# How a minibinder meets glyceraldehyde-3-phosphate dehydrogenase

Our starting design is a 70-residue helical minibinder that rests its second and third helices against its target, glyceraldehyde-3-phosphate dehydrogenase. All structures and binding outcomes here are computed, not measured.

Target sequence: MTIIKAHIDHIEDLVPLFDGYRLFYKQRTDKEGAHHFLLERFKNKDSIIFLAYIDNKAVGFTQLYPLLSSVSMQPMYLLNDLFIDANYRSQGIGEALINKAKQLCIAENNKGLAIQTAHDNPAQHLYERLGFEKDPDLHFFWTTQ

Starting design: SREAELEALMRRELEAGLARLRAAGGPVDEAVLSREFGRVFREKLLPYASDDEAQERYERIREEVREELQ

Modelled complex:
Amino acid sequence: MTIIKAHIDHIEDLVPLFDGYRLFYKQRTDKEGAHHFLLERFKNKDSIIFLAYIDNKAVGFTQLYPLLSSVSMQPMYLLNDLFIDANYRSQGIGEALINKAKQLCIAENNKGLAIQTAHDNPAQHLYERLGFEKDPDLHFFWTTQ
Amino acid sequence: SREAELEALMRRELEAGLARLRAAGGPVDEAVLSREFGRVFREKLLPYASDDEAQERYERIREEVREELQ
């Protein structure tokens, strides 16, 4: 298993995985939209993506969005996307991608790494095993619609 | 040195990709180049791509080879 920091050259390998991530969140397939969205991330350099390969096949990814902690006066990352090809799950790929994100946080000497998930998503047990602590704060969202 | 050998390998493989595009004819824009370099990476360069130094090395050499179009 090889994990890389994605470059714009890897966009064709990312698109099916990103589309699969969106399907998991009950969106319709939209590979053209996925390509455009990812292209904008690479052009604007406003995310970091780790991409996992097994046998020369792209099998999983995670996407980090930079954040700032005003209280700590430090940068940090939000691990916003995590998706593994259904045929490659339960092989430690998700853990390896999260650990790569942790290594980035350590190398940059930043505050750390945040993850958000649904109350009933069993991935929370993986996050706790990997040393994440539940945040006591509530998150509120207001829509423009 | 090990570093110099890896750089030479990456350059050779990416230059071979560029040569394939030129031999195929038609314009070589950034999208066509990016697709070919992504294919070369997946097929030839993955064994050498496991750390942050490898990623910076790829980006630098990829840009040097792209400049050969000019």

On binder helix 2, S34 hydrogen-bonds to target D9 and the backbone of I8, while F41 lies against target I4 and H10. Binder R42 forms a salt bridge with target D13 and touches Y53 and N56. In the following loop, binder L46 meets target T2, Y53 and N56. From binder helix 3, Q55 touches target K5, E59 and R62 rest on target H7, and Y58 and R62 make polar contacts with target D9.

Each variant is built on the current lead, the best design so far, and compared with it.

## The footprint of helices 2 and 3

For binding to the target, is the R42L variant an upgrade or a downgrade?

Prediction: A downgrade. Leucine still touches target Y53 and N56, but it has no charge to pair with D13. The missing salt bridge is the likely cost, and the starting design remains the current lead.

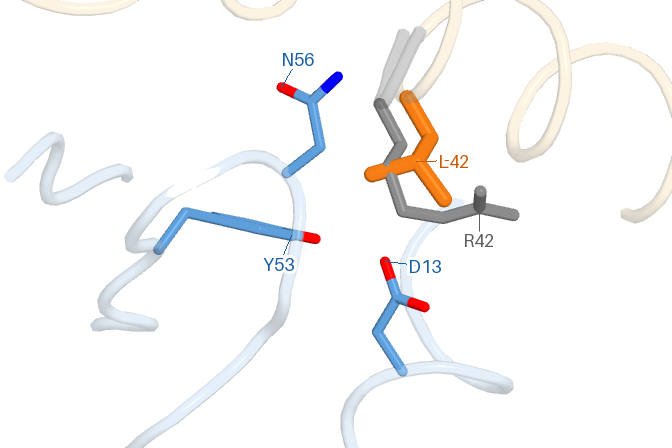
R42L, with the old side chain in gray, the new one in orange, and target D13, Y53 and N56 in blue. Here and below, any dashes link polar atoms that lie close in one sampled model; only those that persist from model to model count as bonds in the text.

Is F37N/F41I deleterious to binding?

Prediction: Yes, severely. On helix 2, binder F37 only grazes target D9, whereas asparagine rests against it and forms a hydrogen bond. One turn along, isoleucine keeps the contact F41 has with target H10 but loses I4, and binder L46 lets go of target T2. Lost packing may outweigh the new bond, though this pair cannot separate the two substitutions.

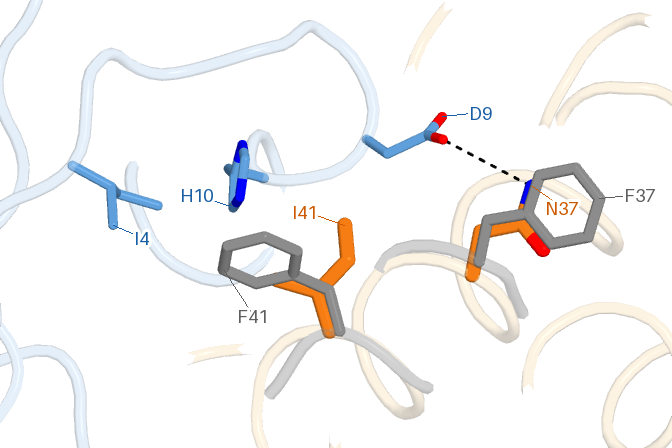
F37N/F41I beside target I4, D9 and H10.

Would F37N/E59V be a step backward for this binder?

Prediction: No, a step forward. Binder N37 makes fuller contact with target D9 than phenylalanine does, and V59 on helix 3 rests on target H7, as glutamate does. Elsewhere, binder D52 gains a salt bridge with target K100. A polar neighbor for D9 and less negative charge nearby could both help, but neither substitution can take sole credit. Both are carried forward in the new current lead.

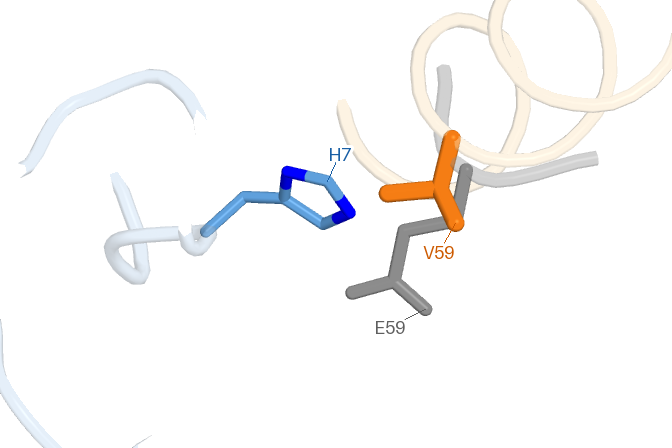
The E59V substitution next to target H7.

Would F41I/Y58F hurt how this binder sticks to the target?

Prediction: Yes, it should hurt. Isoleucine at 41 loses target I4 and only brushes H10. On helix 3, phenylalanine lacks the hydroxyl that binder Y58 uses to bond to target D9, and it makes no lasting contact. Binder N37 gains a hydrogen bond to D9, but binder D52 and R62 lose target K100 and H7, respectively. Either substitution could be responsible.

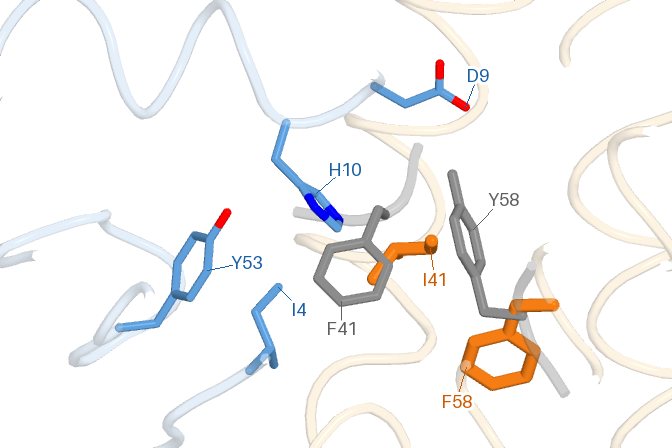
F41I/Y58F with target I4, D9, H10 and Y53.

## Around target D9 and out to the binder's loop

Does the binder bind the target better with G38R?

Prediction: No, much worse. Binder G38 sits on helix 2, just within reach of target D9. Arginine might seem a natural partner for that aspartate, yet the variant has no reliable modelled placement on the target. Perhaps the helix lies too close here to admit a long side chain, but there are no contacts to confirm this.

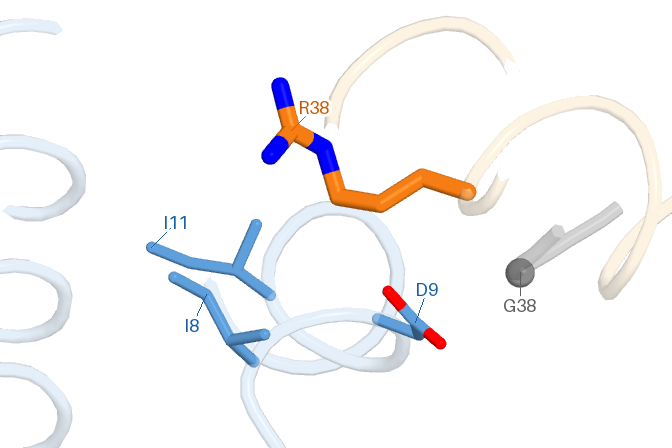
G38R near target I8, D9 and I11.

Would D52E be considered an affinity-maturing change?

Prediction: No, affinity stays about flat. Glutamate keeps the negative charge on a longer side chain, but the salt bridge from this helix 3 position to target K100 disappears, with no steady contact replacing it. That suggests the bridge contributes little. The current lead keeps D52.

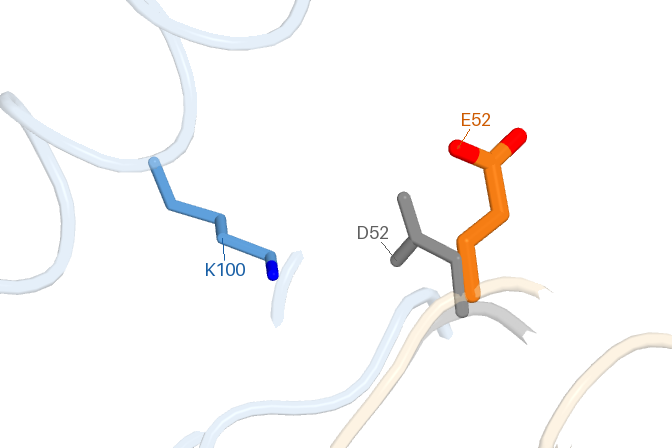
D52E and target K100.

Is the N37E variant an upgrade or a downgrade for binding?

Prediction: A large downgrade. Binder N37 lies against target D9, and with glutamate there the binder finds no convincing docked position. Repulsion between neighboring carboxylates is a reasonable explanation, since a neutral amide can sit where a second negative charge would be unwelcome.

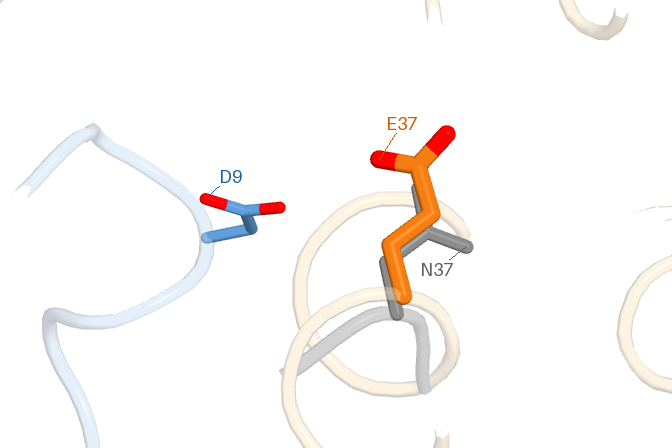
N37E alongside target D9.

Is L46I deleterious to binding of the target?

Prediction: No, it is advantageous. Isoleucine in the binder's loop touches the same target residues as leucine: T2, Y53 and N56. The contacts therefore do not explain the gain, although branching closer to the backbone might improve the fit or steady the loop. I46 joins N37 and V59 in the current lead.

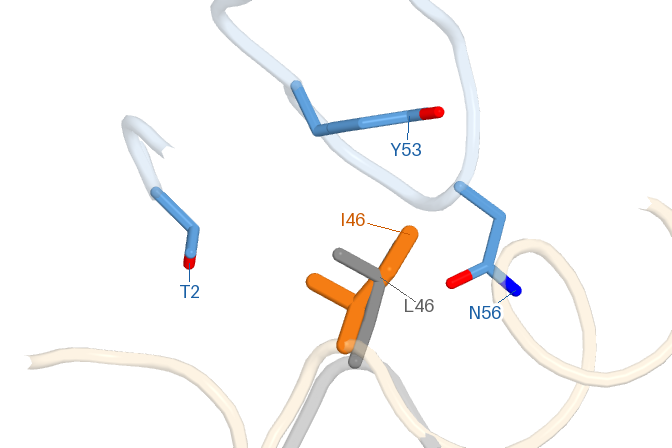
L46I against target T2, Y53 and N56.

## Helix 2 opposite target D13 and I8

Would R42D/E43D be a step backward?

Prediction: Yes, binding worsens sharply. In the current lead, binder R42 pairs with target D13, while binder E43 hardly reaches target N56. The variant cannot be placed on the target with confidence. Aspartate at 42 would turn attraction to D13 into repulsion, making it the likelier culprit, though E43D may contribute.

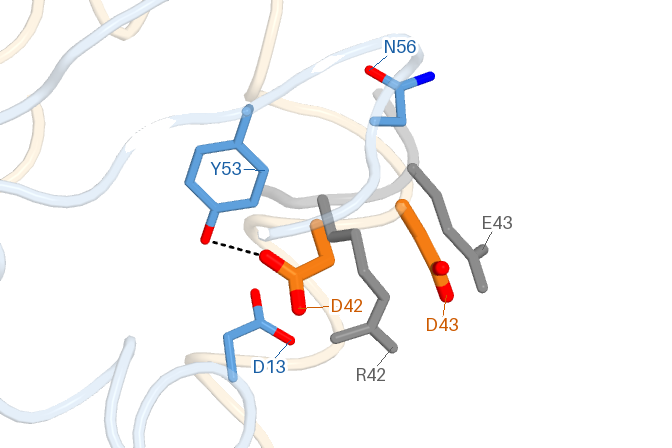
R42D/E43D with target D13, Y53 and N56.

Would R42I/R62M hurt the binder's hold on the target?

Prediction: Yes, badly. Hydrophobic side chains replace two binder arginines that form salt bridges, R42 on helix 2 with target D13 and R62 on helix 3 with target D9. R62 also leans on target H7. No dependable complex emerges, plausibly because both aspartates lose their positive partners at once.

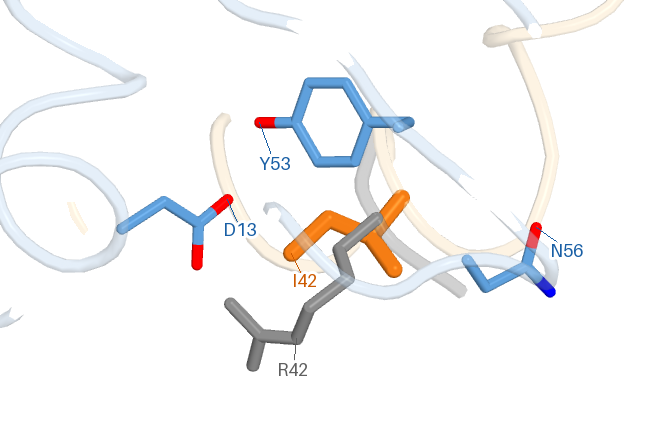
The R42I substitution near target D13, Y53 and N56.

Does the binder bind better with S34H?

Prediction: No, worse. The small hydroxyl of binder S34 hydrogen-bonds to target D9. Histidine lies against target I8 and D9 without making that bond, and binder R62 adds packing against D9. The extra surface contact apparently fails to repay the lost polar interaction.

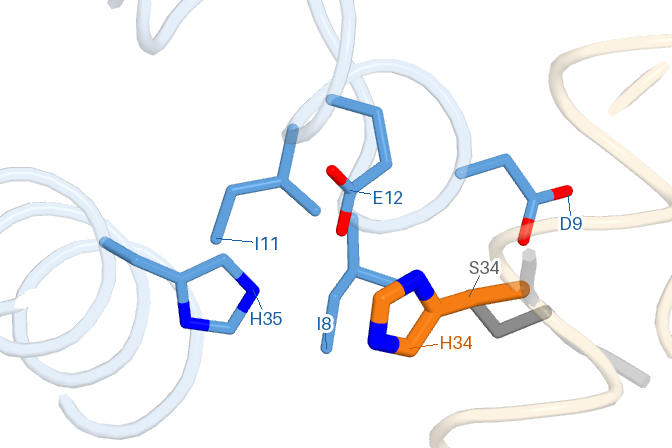
S34H among target I8, D9, I11, E12 and H35.

Would S34R count as an affinity-maturing change?

Prediction: No, it erodes affinity. Arginine touches target I8, giving up serine's hydrogen bond to D9 and forming no salt bridge in return. Binder Q55 gains packing against target K5. Together with the histidine result, this suggests that position 34 suits a short, well-placed hydrogen-bond donor.

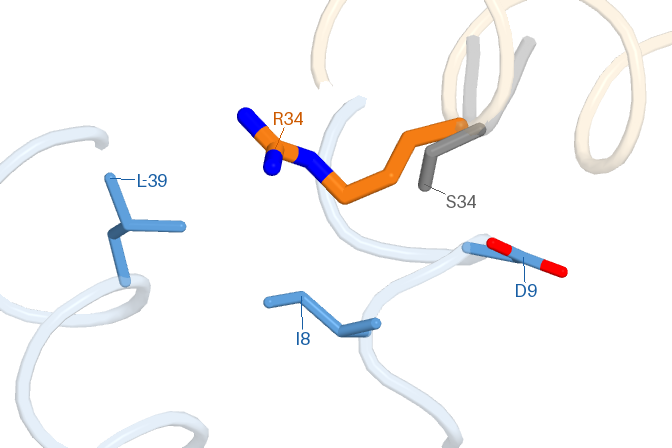
S34R with target I8, D9 and L39.

## The target strand carrying I4 and K5

Is F41L an upgrade or a downgrade for target binding?

Prediction: A downgrade. In the current lead, the ring of binder F41 spans target I4, H10 and Y53, whereas leucine reaches only H10. Other contacts shift too: binder A49 meets target I4, and binder Q55 gains packing with target K5 and a hydrogen bond to the A6 backbone. Meanwhile, binder D52 loses target K100 and binder V59 loses target H7. As with isoleucine, a smaller hydrophobic side chain seems unable to cover this patch.

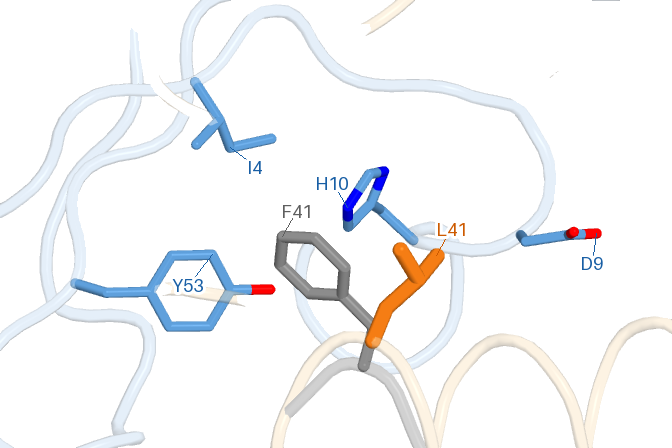
F41L facing target I4, D9, H10 and Y53.

Is Q55I deleterious to binding?

Prediction: Yes, it is. Binder Q55, on helix 3, touches target I4 and hydrogen-bonds to the backbone of K5. Isoleucine preserves the I4 contact but has no amide to offer the strand's backbone, which probably accounts for the decline.

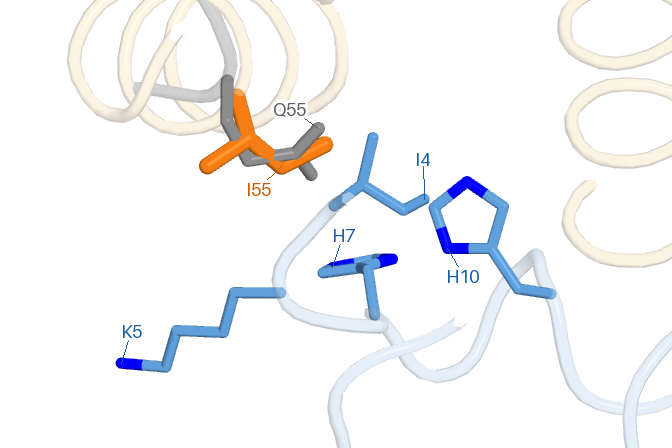
Q55I beside target I4, K5, H7 and H10.

## The target's acidic stretch from D9 to D13

Would R35K/N37Y set this binder back?

Prediction: Yes, binding worsens. On helix 2, binder R35 lies along target E12 and forms a salt bridge with it, while lysine makes only glancing contact despite having the same charge. Tyrosine at 37 still touches target D9 but loses asparagine's hydrogen bond. Binder Q55 picks up packing with target K5. Either lost polar contact could explain the result.

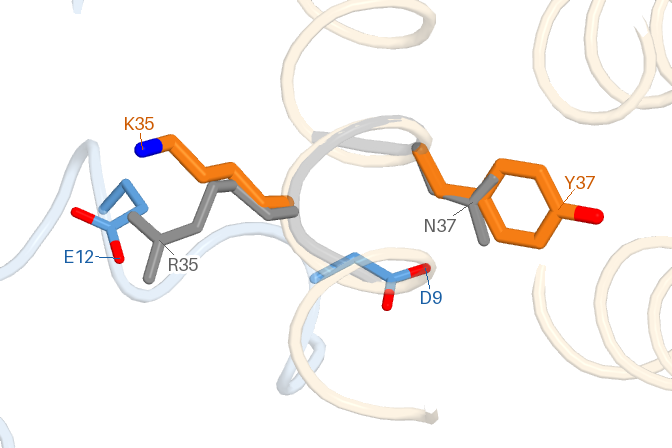
R35K/N37Y with target D9 and E12.

Would R42M/I46L hurt how the binder sticks?

Prediction: Yes, a great deal. Methionine cannot reproduce the salt bridge from binder R42 to target D13, and I46L undoes the earlier loop improvement beside target T2, Y53 and N56. The variant has no trustworthy bound arrangement to inspect, but the earlier single substitutions suggest that both changes carry a cost.

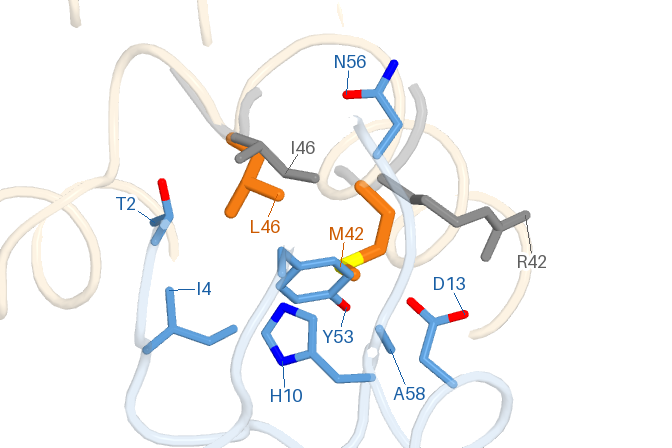
R42M/I46L laid onto the earlier design's pose, with target T2, I4, H10, D13, Y53, N56 and A58.

## The whole interface

The best design overall is F37N/L46I/E59V. It has a confidently modelled interface and is predicted to bind better than the starting design.

Final sequence: SREAELEALMRRELEAGLARLRAAGGPVDEAVLSRENGRVFREKLIPYASDDEAQERYVRIREEVREELQ

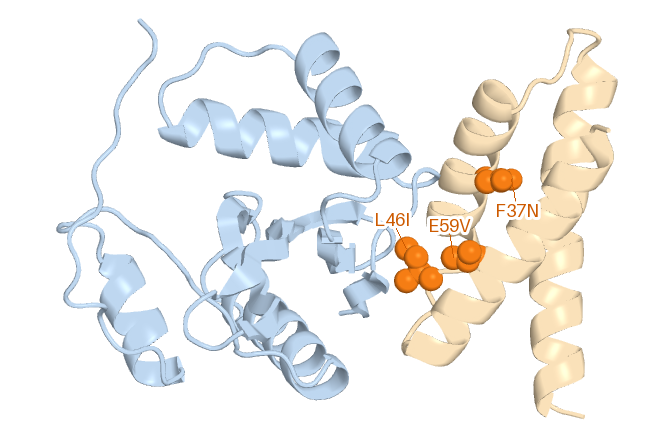
The final complex, with the target in pale blue, the binder in pale orange and the F37N/L46I/E59V side chains as orange spheres.

So what does this target want? The predictions favor hydrogen-bond donors and positive charges facing its acidic stretch. Binder S34, N37, Y58 and R62 surround target D9, while binder R35 and R42 pair with target E12 and D13. Single substitutions support serine at 34, a neutral amide over an acid at 37, and arginine at 42. The case for R35, Y58 and R62 rests on their contacts and on paired substitutions.

Beside that polar network, the predictions favor an aromatic ring at binder position 41 to span target I4, H10 and Y53, isoleucine over leucine at binder 46, and glutamine at binder 55 to bond to the target's backbone. Binder V59 is compatible with target H7, though its own contribution is unresolved, and the salt bridge to target K100 looks dispensable.

On the binder, the predictions argue against bulky replacements at 34, negative charge at 37, arginine in place of G38, smaller aliphatic side chains at 41, and giving up the positive charge at 42.